The target is a cytochrome c domain-containing protein from Nitrosomonadales.

Target sequence: MNAALPAPSPESIAARKLDPEKIKHGAAVYGKNCASCHGPNGEAMTNWREQGADGRYPPPPLDGSAHAWHHSTATLERMIREGSPDGGMPAWNGKLSDQEIGDVIVWIKTLWPDEIYDIWYKEIEGKQK

Starting minibinder sequence: SMRYKNLSKKEKSIYLKGSKFLIRAKAKLEELPNAKKWIKSFVKKSIKNLKKLLELLIEGKGDLQQIKDAKKVLKEVIKKSQ

Co-folded model of the target and the binder:
Amino acid sequence: MNAALPAPSPESIAARKLDPEKIKHGAAVYGKNCASCHGPNGEAMTNWREQGADGRYPPPPLDGSAHAWHHSTATLERMIREGSPDGGMPAWNGKLSDQEIGDVIVWIKTLWPDEIYDIWYKEIEGKQK
Amino acid sequence: SMRYKNLSKKEKSIYLKGSKFLIRAKAKLEELPNAKKWIKSFVKKSIKNLKKLLELLIEGKGDLQQIKDAKKVLKEVIKKSQ
């Protein structure tokens, strides 16, 4: 039996062939714009499942511990551009460039454990039309 | 609180299999444009239920039998929708 790594190693990230410059830029954009809500490592607040008094849903984890990895790159880009219908996730279209949004998603992908990334790549991204 | 990284090997397997099933179920729902309205409603409700059970598992409040049962229900509803 093989134990899964709790977080991907630098070697595992390199094997994904994600552009290192996009990872670096995405990390910076994330830290400036996203981390205050989603946590510095995409972990969200401990109470993220508790709907707020205003009826809005709190920011979910982005690190494979929720549903972000269930979406293709294209869907994640759209969700960031448009925000959530209830306004809990703001629309970022016009506030972040297409490159910034894309690079944030590249960085978010580095948060995913290897087994989650593999499923995402083969079954979601690889099957995108 | 528990998260994916802190799940046991068994719990991780259940989370991943459940997530893959959710992904396939959503794809099946989109393929049924002529499905009866009530069948689509049942598929949507079953997807939502499994989604919430997986969220509970991630937070250390999961019931593995409830997840198994929810997957079985969703599988049967999808089968009947075809």

Every structure and binding outcome here is a computer prediction, not a measurement.

Trial 1 makes two swaps in the binder, G60M at the end of helix 2 and K61Q in the loop that follows. Neither original residue has a steady contact with the target. Is the pair expected to enhance or reduce affinity?

Result: Expected to enhance it greatly, so this variant becomes the current lead. The binder shifts position, and its Q61 rests against target R49 and hydrogen-bonds to it through the backbone. Binder S1 also reaches target W48 and R49, while M60 finds no lasting partner. The repositioning may explain the gain, but neither swap can take sole credit.

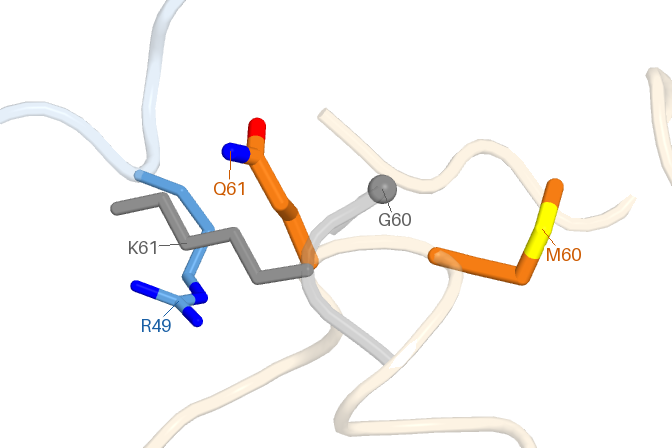
K61Q and G60M near target R49, with the old binder laid onto the new pose, old side chains in gray, new ones in orange and the target in blue. Only one of the repeated predictions is pictured each time, with dashes for its possible hydrogen bonds; some don't hold up in repeat predictions, and the text doesn't count them.

Trial 2 combines S19N and Q61G. Binder S19, in helix 1, lies against target W69, and Q61 holds target R49. Should we expect this variant to keep, gain or lose binding?

Result: Likely to lose a great deal. The complex cannot be modelled reliably, so the new contacts are unknown. Asparagine might crowd the tryptophan, or glycine might loosen the loop.

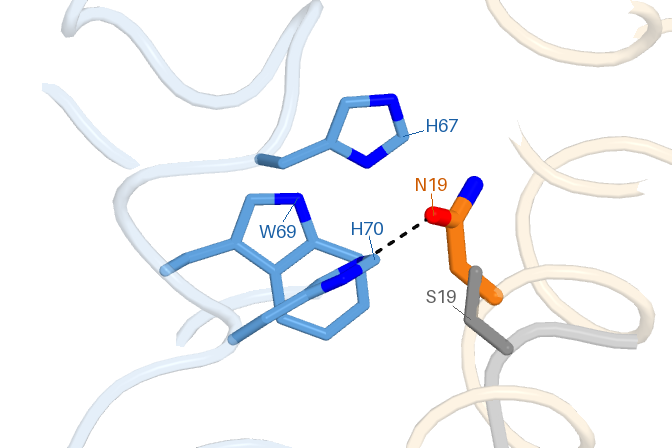
S19N with target H67, W69 and H70.

Trial 3 replaces two tyrosines, through Y4A and Y15V. Binder Y4, in the N-terminal loop, touches target P113, E115 and I116 and hydrogen-bonds to E115 and S65. Y15, in helix 1, lies against target W69 and hydrogen-bonds to it and the G64 backbone. Is predicted binding better or worse than the current lead's?

Result: Far worse, and no trustworthy pose emerges. Losing large rings along with their hydroxyls is the likely cause, though the two effects cannot be separated here.

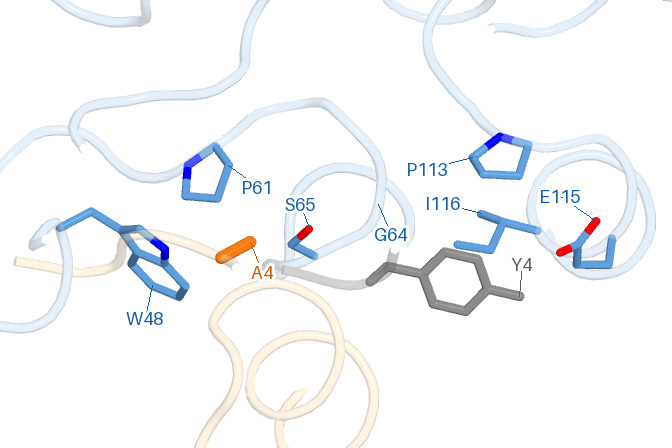
Y4A laid onto the earlier pose, with target S65, P113, E115 and I116.

In trial 4, consider Q66E in helix 3. The binder's glutamine touches target H67 and H70 and hydrogen-bonds to the backbone of target A66. Does the swap raise, lower or preserve binding?

Result: It raises predicted binding, and Q66E joins the current lead. The glutamate touches all three residues and now hydrogen-bonds to H70. A carboxylate is a good acceptor for a histidine NH, which may explain why it beats an amide of nearly the same shape.

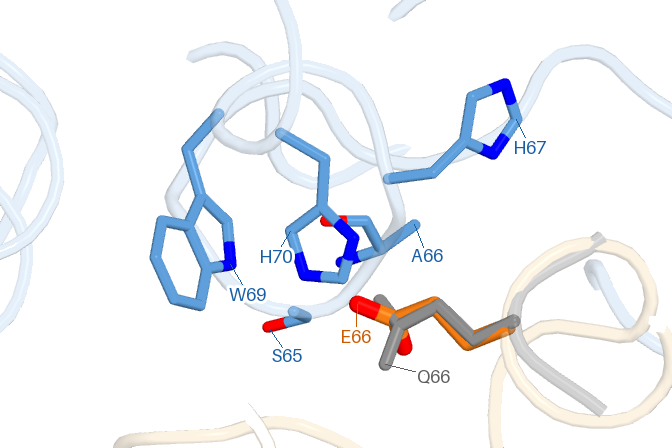
Q66E beside target A66, H67 and H70.

Trial 5 is K75D, a charge reversal at a helix 3 position with no steady hold on the target. Does the variant lose or gain affinity relative to the current lead?

Result: It is predicted to lose a lot. The aspartate makes no steady contact either, yet the binder shifts, separating its S1 from target W48 and breaking the backbone hydrogen bond from its G62 to target R49. Local contacts don't explain the move.

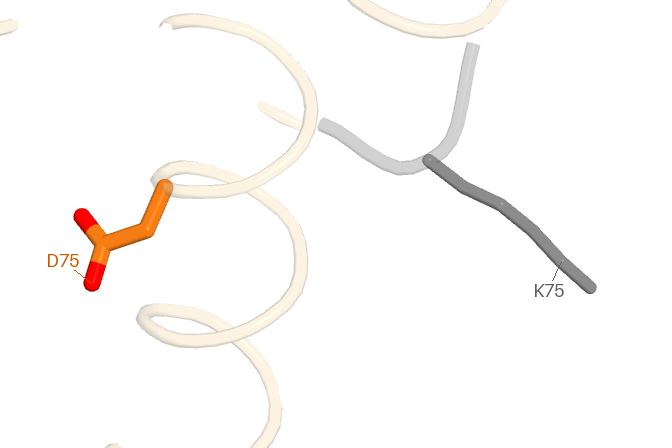
K75D with the old binder laid onto the new pose and no target residue close enough to draw.

Trial 6 tries S1H at the binder's N-terminus, where serine touches target W48 and R49 and hydrogen-bonds to the R49 backbone. Would skipping this swap mean missing a better binder?

Result: No, predicted binding declines. Histidine still touches both residues, but its hydrogen bond goes to the backbone of target T46. Binder R3 and Y4 also stop packing against target E43 and E115, respectively, suggesting that the larger ring unsettles its neighbors.

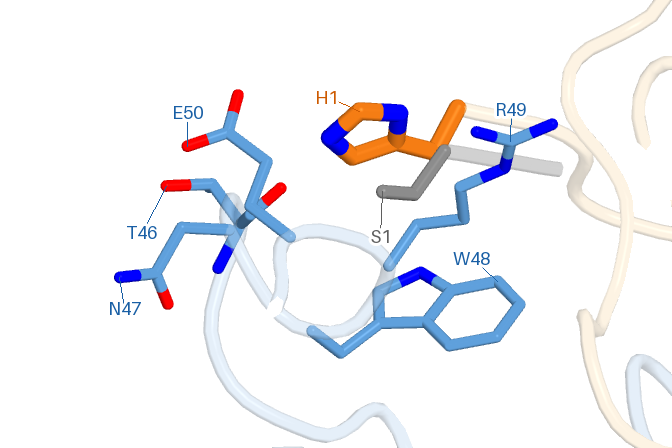
S1H among target T46, W48 and R49.

Trial 7 is Q65I, at a helix 3 position that leans on target H67. Is the swap expected to enhance or reduce affinity?

Result: Expected to do neither, so the current lead keeps Q65. Isoleucine leans on H67 too, which suggests that this contact doesn't depend on glutamine's amide.

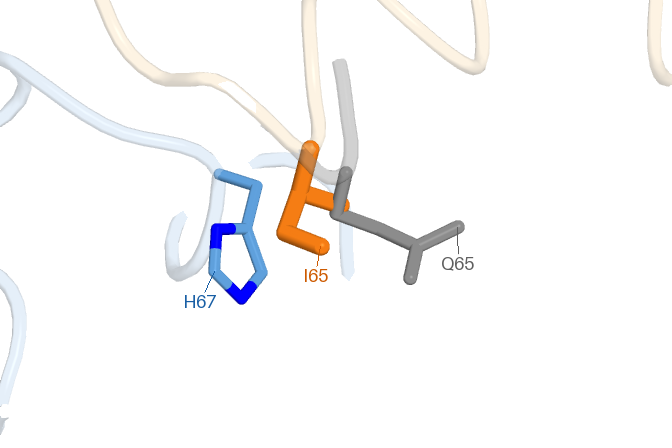
Q65I next to target H67.

Trial 8 makes the swap R24G in helix 1. The binder's arginine lies along target E123 and forms a salt bridge with it. Is the variant likely to keep, gain or lose binding?

Result: Likely to lose binding by a wide margin. Glycine has no steady contact with the target. The missing charge pair probably matters, and glycine's flexibility may also weaken the helix.

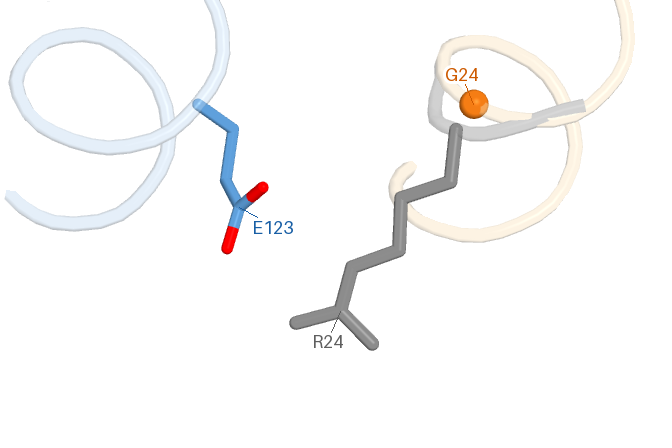
R24G opposite target E123.

Trial 9 brings together R3H, K75D and V77I. Binder R3, in the N-terminal loop, hydrogen-bonds to the backbone of target E43, A44 and M45, while the two helix 3 residues have no steady target partners. Would this variant bind better or worse than the current lead?

Result: Much worse, according to the prediction. H3 touches target E43 and hydrogen-bonds to target D63. The pose shifts and loses some of the same W48 and R49 contacts as in trial 5, making K75D the main suspect.

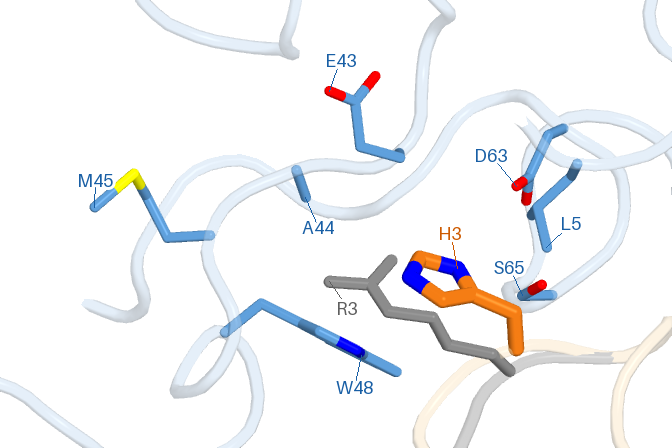
R3H with target E43, A44, M45 and D63.

For trial 10, consider Y4N alone. The binder's tyrosine nestles among target S65, P113, E115 and I116, with a hydrogen bond to E115. Does asparagine raise, lower or preserve binding?

Result: It sharply lowers predicted binding and leaves the pose uncertain. Asparagine can form hydrogen bonds, but it probably lacks the reach and surface area to stand in for the ring.

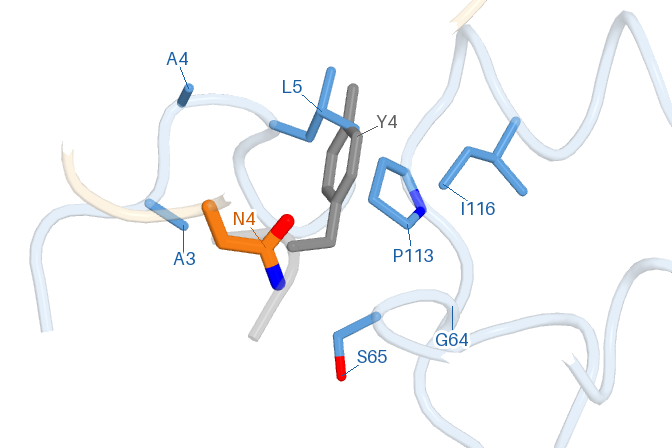
Y4N near target S65, P113 and I116.

Trial 11 combines R3H, S46A and Q61K. Binder R3 bonds to the target backbone from E43 to M45, S46 in helix 2 has no steady target contact, and Q61 holds target R49. Does the variant lose or gain affinity?

Result: It gains predicted affinity, and all three swaps enter the current lead. H3 keeps the contact and backbone hydrogen bond with target E43, and A46 stays off the interface. K61, the starting residue restored, now lies against target R49 and forms a salt bridge with target E50. That charge pair is a plausible source of the gain, though it isn't isolated.

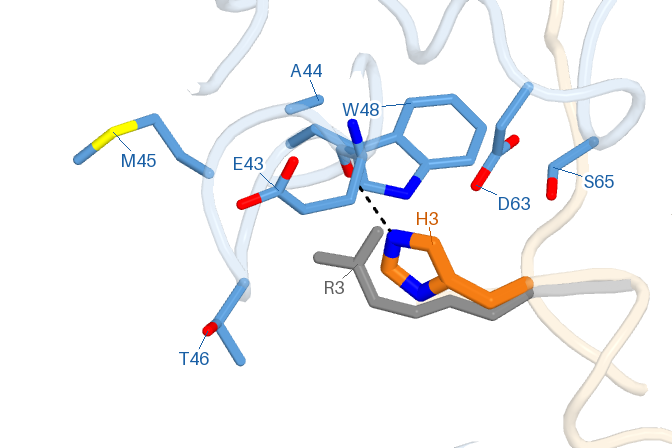
R3H alongside target E43, A44, M45 and W48.

Trial 12 tries K5E in the N-terminal loop with L22F and R24H in helix 1. Binder K5 only grazes target A4 and L5, L22 brushes target H70, and R24 pairs with target E123. Would dropping this variant mean missing a better binder?

Result: No, computed binding falls steeply. F22 settles against H70, but E5 sits near the like charge of target D63, and H24 offers E123 a hydrogen bond in place of a salt bridge. Poorer electrostatics probably outweigh the added packing.

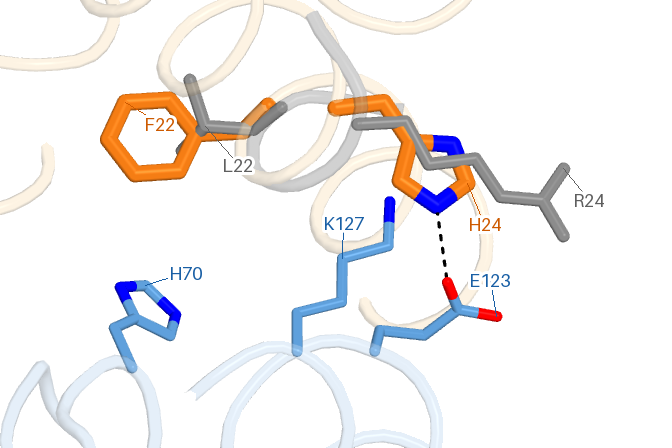
R24H and L22F with target H70, E123 and K127.

Trial 13 groups K20H, K61Y and E66I. Binder K20, in helix 1, just reaches target E123, K61 engages target R49 and E50, and E66 hydrogen-bonds to target H70. Is the set expected to enhance or reduce affinity?

Result: Expected to reduce it greatly, with no dependable structure to inspect. Tyrosine cannot supply the salt bridge to E50, nor isoleucine the side-chain hydrogen bond to H70, so either loss could contribute.

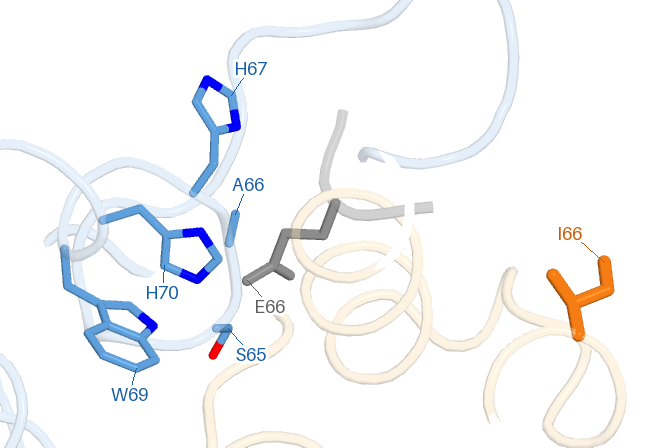
E66I laid onto the earlier pose, with target A66, H67 and H70.

Trial 14 pairs H3Q with L16V. Binder H3 holds target E43, while L16 in helix 1 fits against target E115, I116 and I119. Should binding be kept, gained or lost?

Result: Predicted binding is lost to a large degree, and the binder cannot be placed with confidence. Valine is shorter than leucine and less comfortable in a helix, but H3Q could also be responsible.

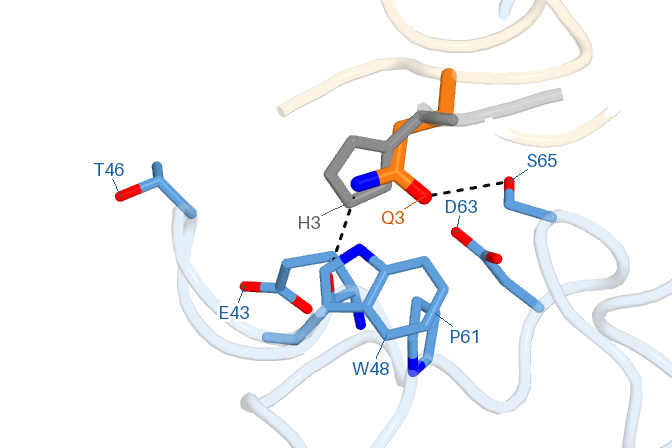
H3Q near target E43, T46 and W48.

Trial 15 makes the swaps R24K and L64F. Binder R24 forms the salt bridge with target E123, and L64, at the start of helix 3, touches target R49 and Y57. Is this variant better or worse than the current lead?

Result: Far worse in predicted binding. The pose shifts, K24 hardly reaches E123, and F64 has no steady target contact. Lysine may lack arginine's reach, or phenylalanine may fit poorly where leucine sat.

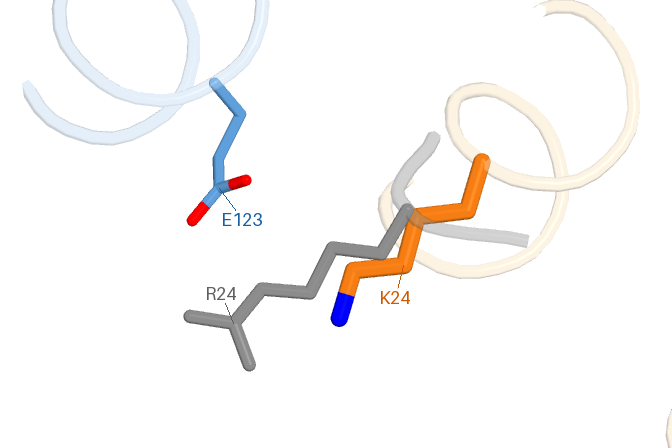
R24K facing target E123.

In trial 16, consider Y15F, R24M and D63E. Binder Y15 hydrogen-bonds to target G64 and W69, and R24 pairs with target E123. The binder's own D63, in the loop before helix 3, touches target W48 and A66 and hydrogen-bonds to target H67. Do the swaps raise, lower or preserve binding?

Result: They lower predicted binding drastically, and no reliable pose remains. A hydroxyl and a positive charge disappear while a carboxylate moves outward, and any of these changes could disrupt the polar contacts.

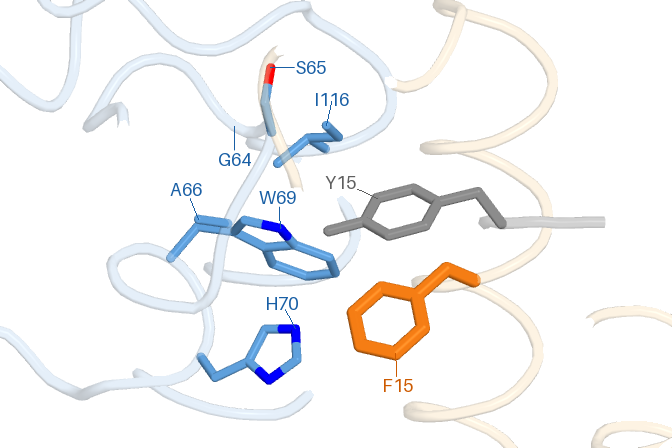
Y15F laid onto the earlier pose, with target G64, A66 and W69.

Trial 17 replaces two leucines, through L16A and L64E. Binder L16 covers target E115, I116 and I119, and L64 meets target R49 and Y57. Is affinity lost or gained?

Result: The variant loses predicted affinity. A16 retains only E115, E64 retains only Y57, and binder Y4 lets go of E115. Reduced nonpolar packing is a likely reason. The drop is milder than in trial 14, even though alanine is smaller than valine, so size at position 16 cannot explain both outcomes.

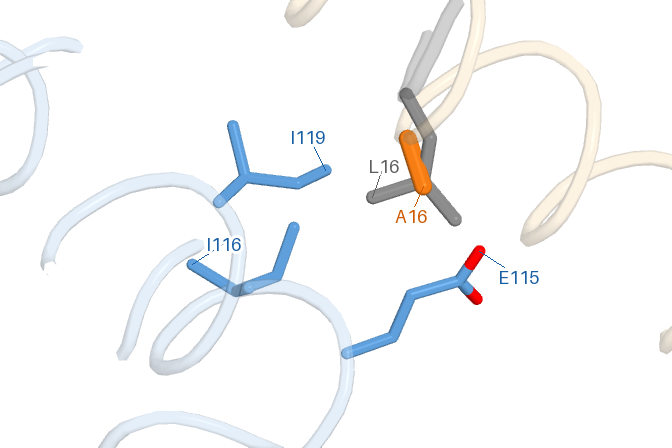
L16A with target E115, I116 and I119.

Trial 18 is Y4L, putting leucine where the binder's tyrosine touches target S65, P113, E115 and I116. Would leaving it out mean missing a better binder?

Result: No, predicted binding drops sharply. The binder shifts, and L4 rests against target L5, G64, S65 and P113, with a backbone hydrogen bond to L5. It reaches neither E115 nor I116, suggesting that hydrophobic bulk alone cannot replace tyrosine.

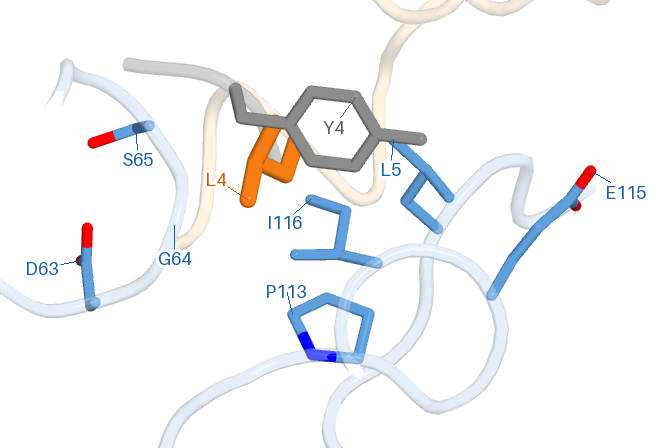
Y4L among target L5, G64, S65, P113, E115 and I116.

The best design overall comes from trial 11 and is predicted to bind far better than the start. It carries R3H, S46A, G60M and Q66E, with position 61 back at lysine.

Final sequence: SMHYKNLSKKEKSIYLKGSKFLIRAKAKLEELPNAKKWIKSFVKKAIKNLKKLLELLIEMKGDLQEIKDAKKVLKEVIKKSQ

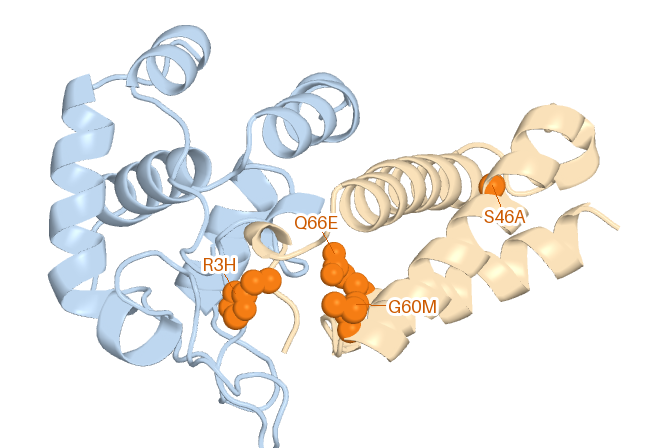
The final complex, with the target in pale blue, the binder in pale orange and side chains that differ from the start as orange spheres.

So what does this target want? The predictions most clearly favor tyrosine at binder position 4, spanning target S65, P113, E115 and I116, arginine at 24 for target E123, and glutamate at 66 for target H70. At position 1, they prefer a small serine to histidine beside target W48 and R49.

Evidence from combined swaps is less direct. It favors the ring and hydroxyl of Y15 at target W69 and G64, leucine at 16 against target I116 and I119, and leucine at 64 against target R49 and Y57. It also supports lysine at 61 for target E50 and a short aspartate at 63 for target H67. Histidine can serve at binder position 3, and position 65 accepts glutamine or isoleucine.

The predictions disfavor shrinking the interface tyrosines and leucines, giving up the salt bridge to target E123, and possibly placing an acid near target D63. They also disfavor aspartate at binder position 75, a reminder that a residue outside the interface can change how the whole binder is modelled to sit.